Interviewer: The target is a DUF86 domain-containing protein from Eggerthellaceae, possibly a single domain of it: MSALSTRDASILEGIVSNCNSIEDRIERHRVDRTVFIKQADLREMLLFPLIQIGELANHLSEQALATYDDIPWSDIVGMRHMIVHGYGTIDTTWAWTTIAQDVPELKRLCSSILEGR

The starting minibinder is: SNYTKEDLYYRLFYYVYVMVTAVSEEEGKEPSKEEYNEIFDKAEKQMLEELEEEEQKEVIRELVKELKEFVKNNPAENFVEIAMEVMAKLQQ

In silico complex, binder last:
Amino acid sequence: MSALSTRDASILEGIVSNCNSIEDRIERHRVDRTVFIKQADLREMLLFPLIQIGELANHLSEQALATYDDIPWSDIVGMRHMIVHGYGTIDTTWAWTTIAQDVPELKRLCSSILEGR
Amino acid sequence: SNYTKEDLYYRLFYYVYVMVTAVSEEEGKEPSKEEYNEIFDKAEKQMLEELEEEEQKEVIRELVKELKEFVKNNPAENFVEIAMEVMAKLQQ
Repeated sequence: MSALSTRDASILEGIVSNCNSIEDRIERHRVDRTVFIKQADLREMLLFPLIQIGELANHLSEQALATYDDIPWSDIVGMRHMIVHGYGTIDTTWAWTTIAQDVPELKRLCSSILEGR
Repeated sequence: SNYTKEDLYYRLFYYVYVMVTAVSEEEGKEPSKEEYNEIFDKAEKQMLEELEEEEQKEVIRELVKELKEFVKNNPAENFVEIAMEVMAKLQQ
């Protein structure tokens, strides 16, 4: 409880919210790997909340990063760089794997932290 | 595809973020208000060319108007923060 500041908790809530937004959008538009790779408009509306997750993670305190070190925060922060440095040519296979596999796990981990406070 | 307002917001935000990041990396600082307005205009133009429905075009025009107003009052803010604040305002 006291190890998680109000600011860090707000950041984690924002991460969960963006994970939920991604999952909702995948369900509503029936996005799978093929759709994600082929349809730029659907990809674009999923990549921005992923960017938001990386930005939010970048603002976590050193204490939060050290306390919850089983979450790969530096990889999460770094994914914004991977999304943007493609100059519009992102590795769509990597991005889909991140969205389909890593986002649900990140949501679970962040939600668990918030429940334990 | 049946896009919600939020879907359209995220598409515009993605276009803007890519351009903002390119400017920021080239200059070593966040874009000026004038650079933001130019970026918003470019992203708006691209979205309006791709959208067919006038109702969707109006969503984008309103979003760009609010982005420009926010940046006028908050010129040094990180774009992800700008996007979150403007979206929250529009969803009230």

Designer: All structures and outcomes here are computed predictions, not laboratory measurements.

Interviewer: True or false: mutating the binder's Asp7 to Gln is predicted to favor binding.

Designer: False; the prediction is far worse. Asp7, in the first helix, forms salt bridges with the target's Arg25 and Arg28, hydrogen-bonds to His29 and rests against Met45. Neutral glutamine cannot form salt bridges, which may matter, but this candidate's placement is too uncertain to describe its contacts.

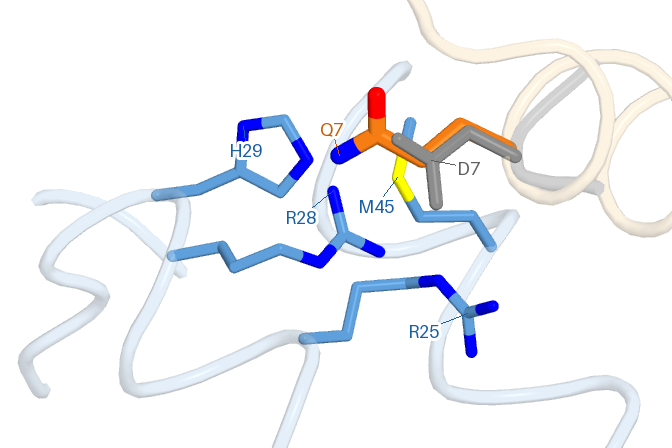
Asp7 to Gln, overlaid on the earlier pose near Arg25, Arg28, His29 and Met45, with the old side chain gray, the new one orange and target residues blue. Throughout, dashed lines are the polar contacts of just the one model drawn; a bond that most other predictions lack is treated as absent in the text.

Interviewer: Would you keep Val80 to Gly or drop it?

Designer: Either way; predicted binding hardly shifts. In the fourth helix, valine touches the target's Gln52 and Glu55. Glycine instead makes a backbone hydrogen bond to Gln52, and binder Tyr17 gains one to Glu55, perhaps compensating. The starting design remains the current lead.

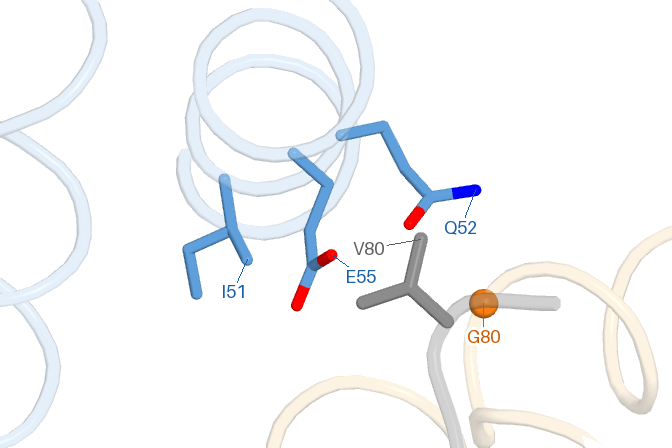
Val80 to Gly, with the target's Ile51, Gln52 and Glu55.

Interviewer: Does Asn78 to Arg leave predicted affinity intact?

Designer: Yes, it stays about level. This loop asparagine hydrogen-bonds to the target's Glu55, while arginine forms a salt bridge there and a hydrogen bond to His59. The charges match, but without a gain the mutation stays behind.

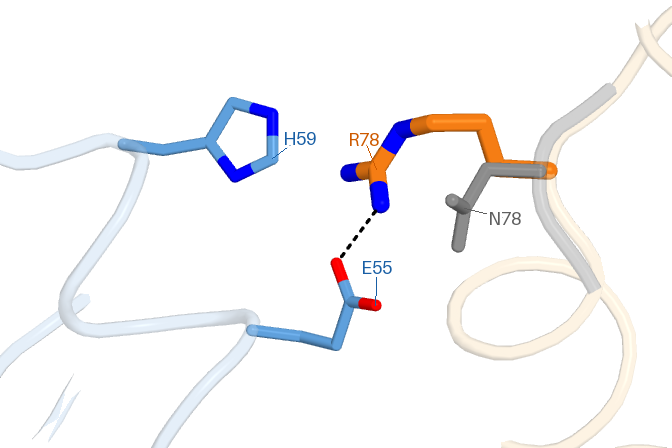
Asn78 to Arg, with the target's Glu55 and His59.

Interviewer: I'm tempted to drop Glu81 to Lys. Would I miss a better binder?

Designer: No, it is expected to bind about the same. Glu81, in the fourth helix, lies near the target's similarly charged Glu55. Lysine removes that pairing but finds no lasting partner, suggesting the repulsion costs little.

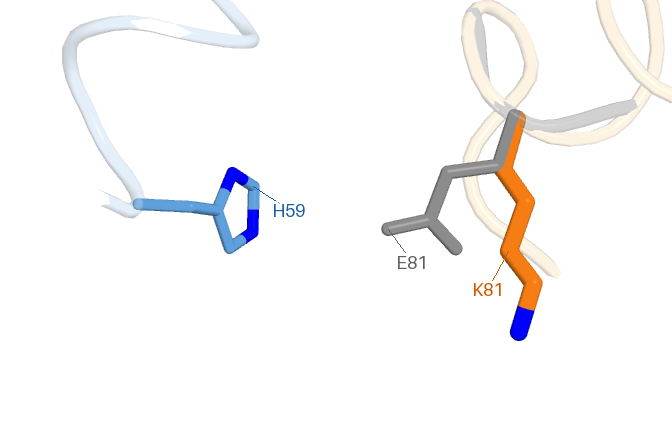
Glu81 to Lys, with the target's His59.

Interviewer: True or false: Tyr17 to Trp would favor binding.

Designer: False; modelled binding is essentially unaffected. From the first helix, tyrosine meets the target's hydrophobic Phe48, Ile51 and Val84. The larger tryptophan also reaches Arg80 and Ile83, yet the wider coverage earns it no place in the lead.

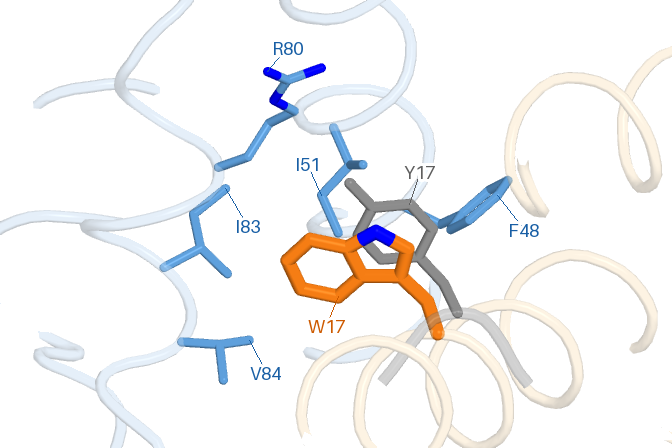
Tyr17 to Trp, with the target's Phe48, Ile51, Arg80, Ile83 and Val84.

Interviewer: Keep or drop Phe13 to Tyr?

Designer: Drop it; predicted binding suffers badly. Phe13, in the first helix, lies against the target's Phe48. Tyrosine adds only a hydroxyl, yet the candidate cannot be placed reliably, so the contacts offer no explanation.

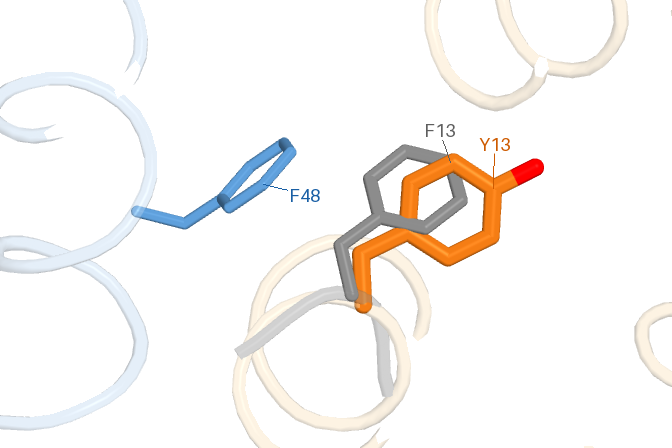
Phe13 to Tyr, with the target's Phe48.

Interviewer: Does affinity survive Asp7 to Glu?

Designer: No, predicted affinity drops sharply. Glutamate keeps the salt bridge to the target's Arg28 and the hydrogen bond to His29, but touches Arg25 without bridging to it. With glutamine also faring badly, I infer that length matters here as well as charge.

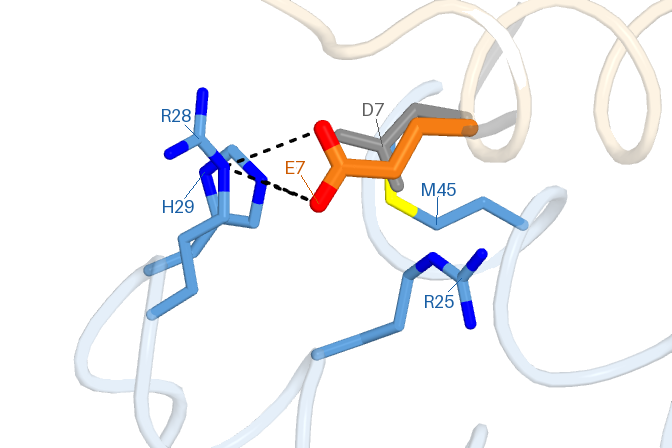
Asp7 to Glu, with the target's Arg25, Arg28, His29 and Met45.

Interviewer: Would discarding Thr4 to Asp mean missing a better binder?

Designer: Yes, keep it; it is predicted to bind better. Threonine, in the opening loop, only grazes the target's Arg28. Aspartate forms salt bridges with both Arg25 and Arg28, and binder Tyr10 gains a hydrogen bond to target Ser21. The arginine pair apparently welcomes another negative charge. This becomes the current lead.

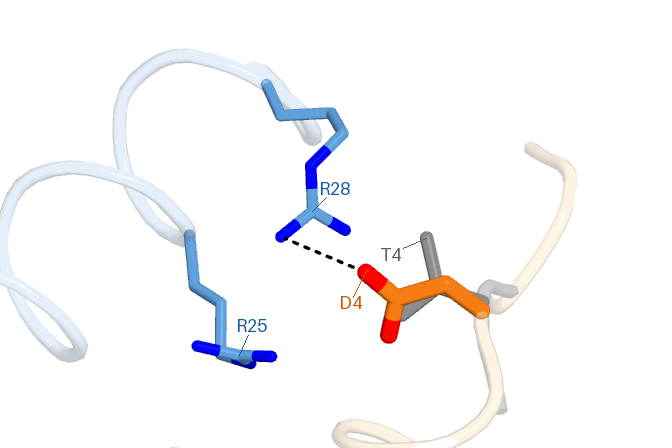
Thr4 to Asp, with the target's Arg25 and Arg28.

Interviewer: True or false: on that lead, Asp7 to Ser would favor binding.

Designer: False; computed binding is far poorer, with no dependable pose. Serine is small and uncharged, so it cannot reproduce the salt bridges to the target's Arg25 and Arg28. Even with Asp4 nearby, this position seems to need aspartate's particular reach and charge.

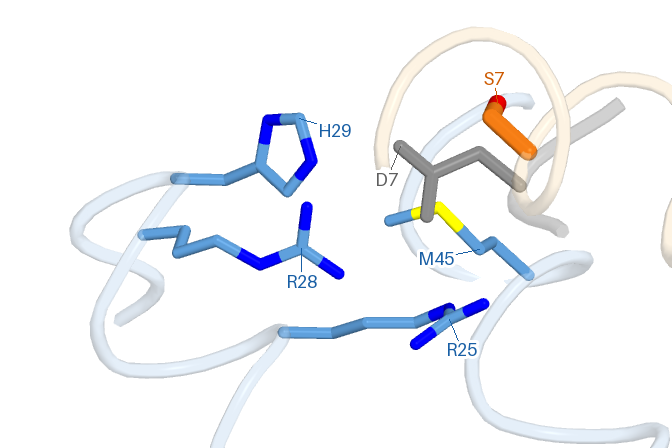
Asp7 to Ser, with the target's Arg25, Arg28, His29 and Met45.

Interviewer: And Phe13 to Tyr, now alongside Asp4: keep or drop?

Designer: Either way; predicted binding holds steady, and the lead stands. Tyrosine meets the target's Phe48 just as phenylalanine does. The hydroxyl is therefore not forbidden in itself. Perhaps Asp4 makes the complex more forgiving, though the contacts don't establish that.

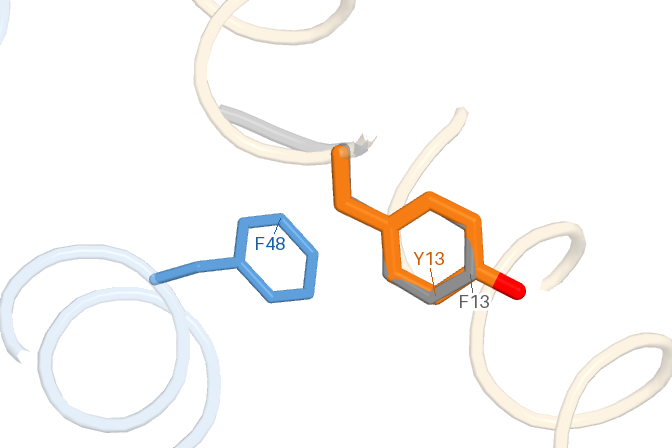
Phe13 to Tyr in the Asp4 design, with the target's Phe48.

Interviewer: Does Phe79 to His preserve affinity?

Designer: No, modelled affinity falls. Phe79, in the fourth helix, also leans on the target's Phe48, and histidine keeps no consistent target contact. Its smaller, more polar ring probably covers that hydrophobic surface poorly.

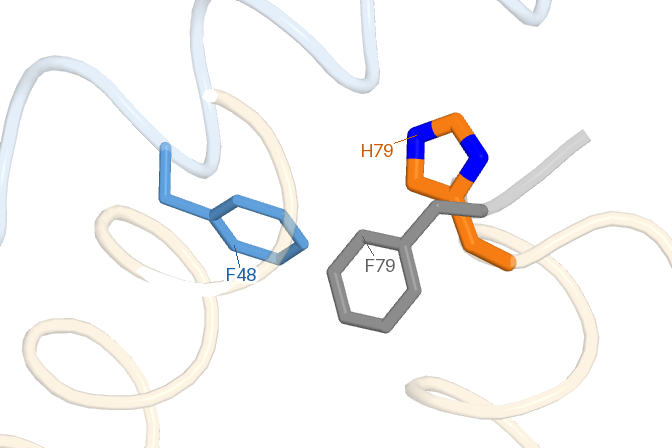
Phe79 to His, with the target's Phe48.

Interviewer: Would I miss a better binder by skipping Tyr15 to Lys?

Designer: Yes; predicted binding improves. Tyr15, in the first helix, touches and hydrogen-bonds to the target's Glu44. Lysine stays in contact and forms a salt bridge, while binder Arg11 also settles against Glu44. Charge pairing likely suits this acid better than a neutral hydroxyl does. The current lead now carries Asp4 and Lys15.

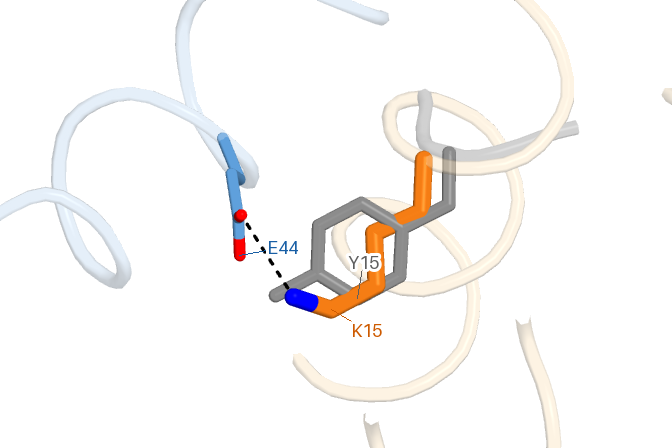
Tyr15 to Lys, with the target's Glu44.

Interviewer: True or false: Asn78 to Gly would favor binding.

Designer: False; the prediction barely moves. Glycine gives up the hydrogen bond to the target's Glu55 and makes no regular contact. Since arginine makes little difference either, this loop position appears to contribute little.

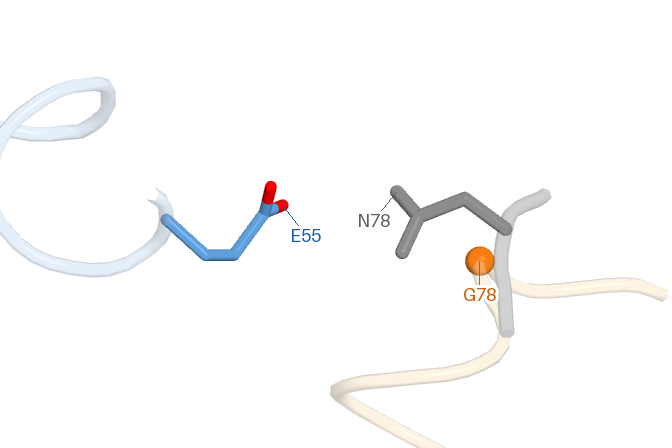
Asn78 to Gly, with the target's Glu55.

Interviewer: Would you keep Ser1 to Gln?

Designer: It makes no real difference to predicted binding. Neither residue, at the very start of the chain, holds on to the target, so serine stays.

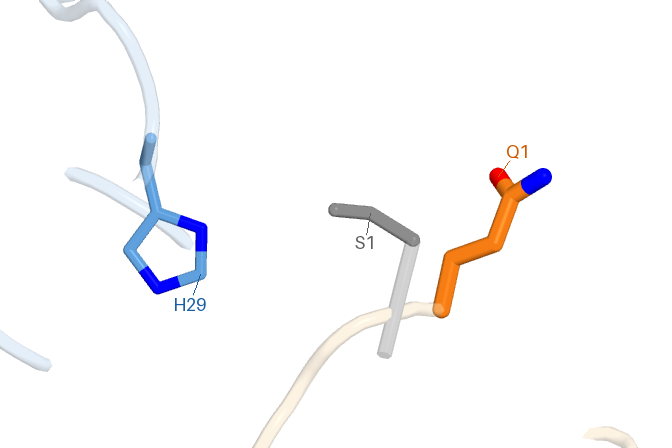
Ser1 to Gln, with the target's His29.

Interviewer: Is affinity intact after Arg11 to Met?

Designer: Yes, in the prediction. Arg11, in the first helix, contacts the target's Asp41 and Met45 and forms a salt bridge with Glu44. Methionine retains the first two and loses Glu44. Lys15 may supply enough positive charge there already, but with no gain, arginine stays.

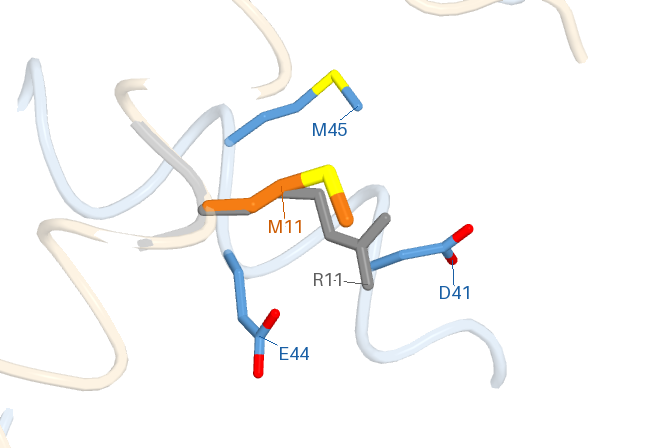
Arg11 to Met, with the target's Asp41, Glu44 and Met45.

Interviewer: If I set aside Glu6 to Asp, do I lose a better binder?

Designer: No, expected binding is similar. Glu6, in the first helix, forms a salt bridge with the target's Arg25, which the shorter aspartate only brushes. With binder Asp4 and Asp7 also serving that arginine, this bridge may be redundant.

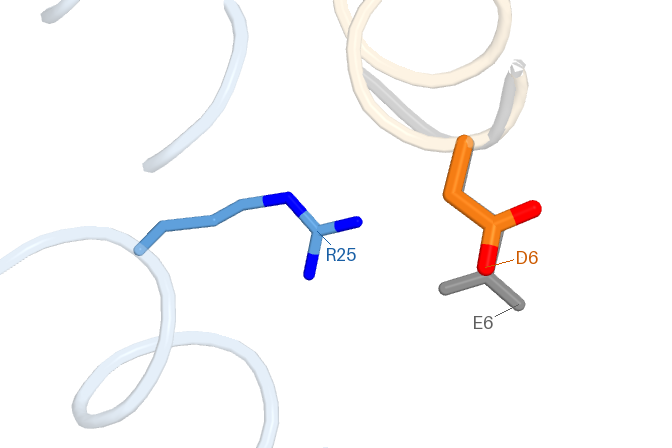
Glu6 to Asp, with the target's Arg25.

Interviewer: True or false: Glu25 to Asp would favor binding.

Designer: False; computed binding is about unchanged. Glu25, late in the first helix, touches and hydrogen-bonds to the target's His85. Aspartate loses both interactions, suggesting they carry little weight.

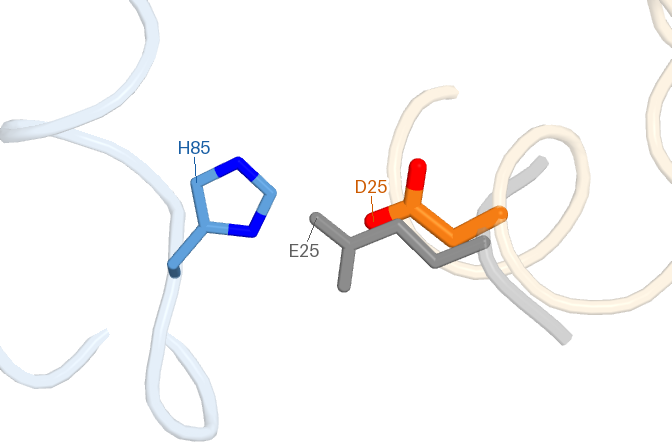
Glu25 to Asp, with the target's His85.

Interviewer: Which design comes out best?

Designer: The one with Thr4 to Asp and Tyr15 to Lys, which has a confidently modelled interface and is predicted to bind better than the start: SNYDKEDLYYRLFYKVYVMVTAVSEEEGKEPSKEEYNEIFDKAEKQMLEELEEEEQKEVIRELVKELKEFVKNNPAENFVEIAMEVMAKLQQ

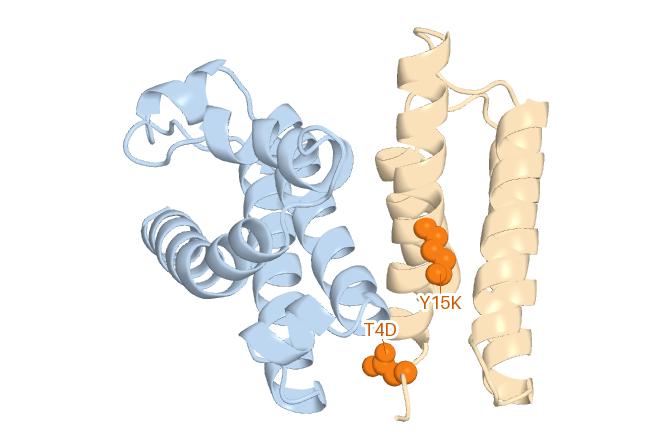
The final complex, with the target pale blue, the binder pale orange and the side chains that differ from the start as orange spheres.

Interviewer: So what does this target want from a binder?

Designer: The predictions favor matching charges beside a hydrophobic patch. The target's Arg25 and Arg28 want aspartates at binder positions 4 and 7, and its Glu44 favors lysine over tyrosine at 15. Target Phe48 and its neighbors are covered by aromatic rings: binder Phe79, Phe13 and Tyr17, plus Tyr10 and Tyr14, which no candidate varies.

Avoid lengthening or neutralizing Asp7, or putting a polar ring like histidine at 79. Phenylalanine is the safer choice at 13, where tyrosine is tolerated only in the Asp4 design. Binder positions 1, 6, 11, 17, 25, 78, 80 and 81 accept the individual mutations tried, but none brings a predicted gain, even when it adds contacts.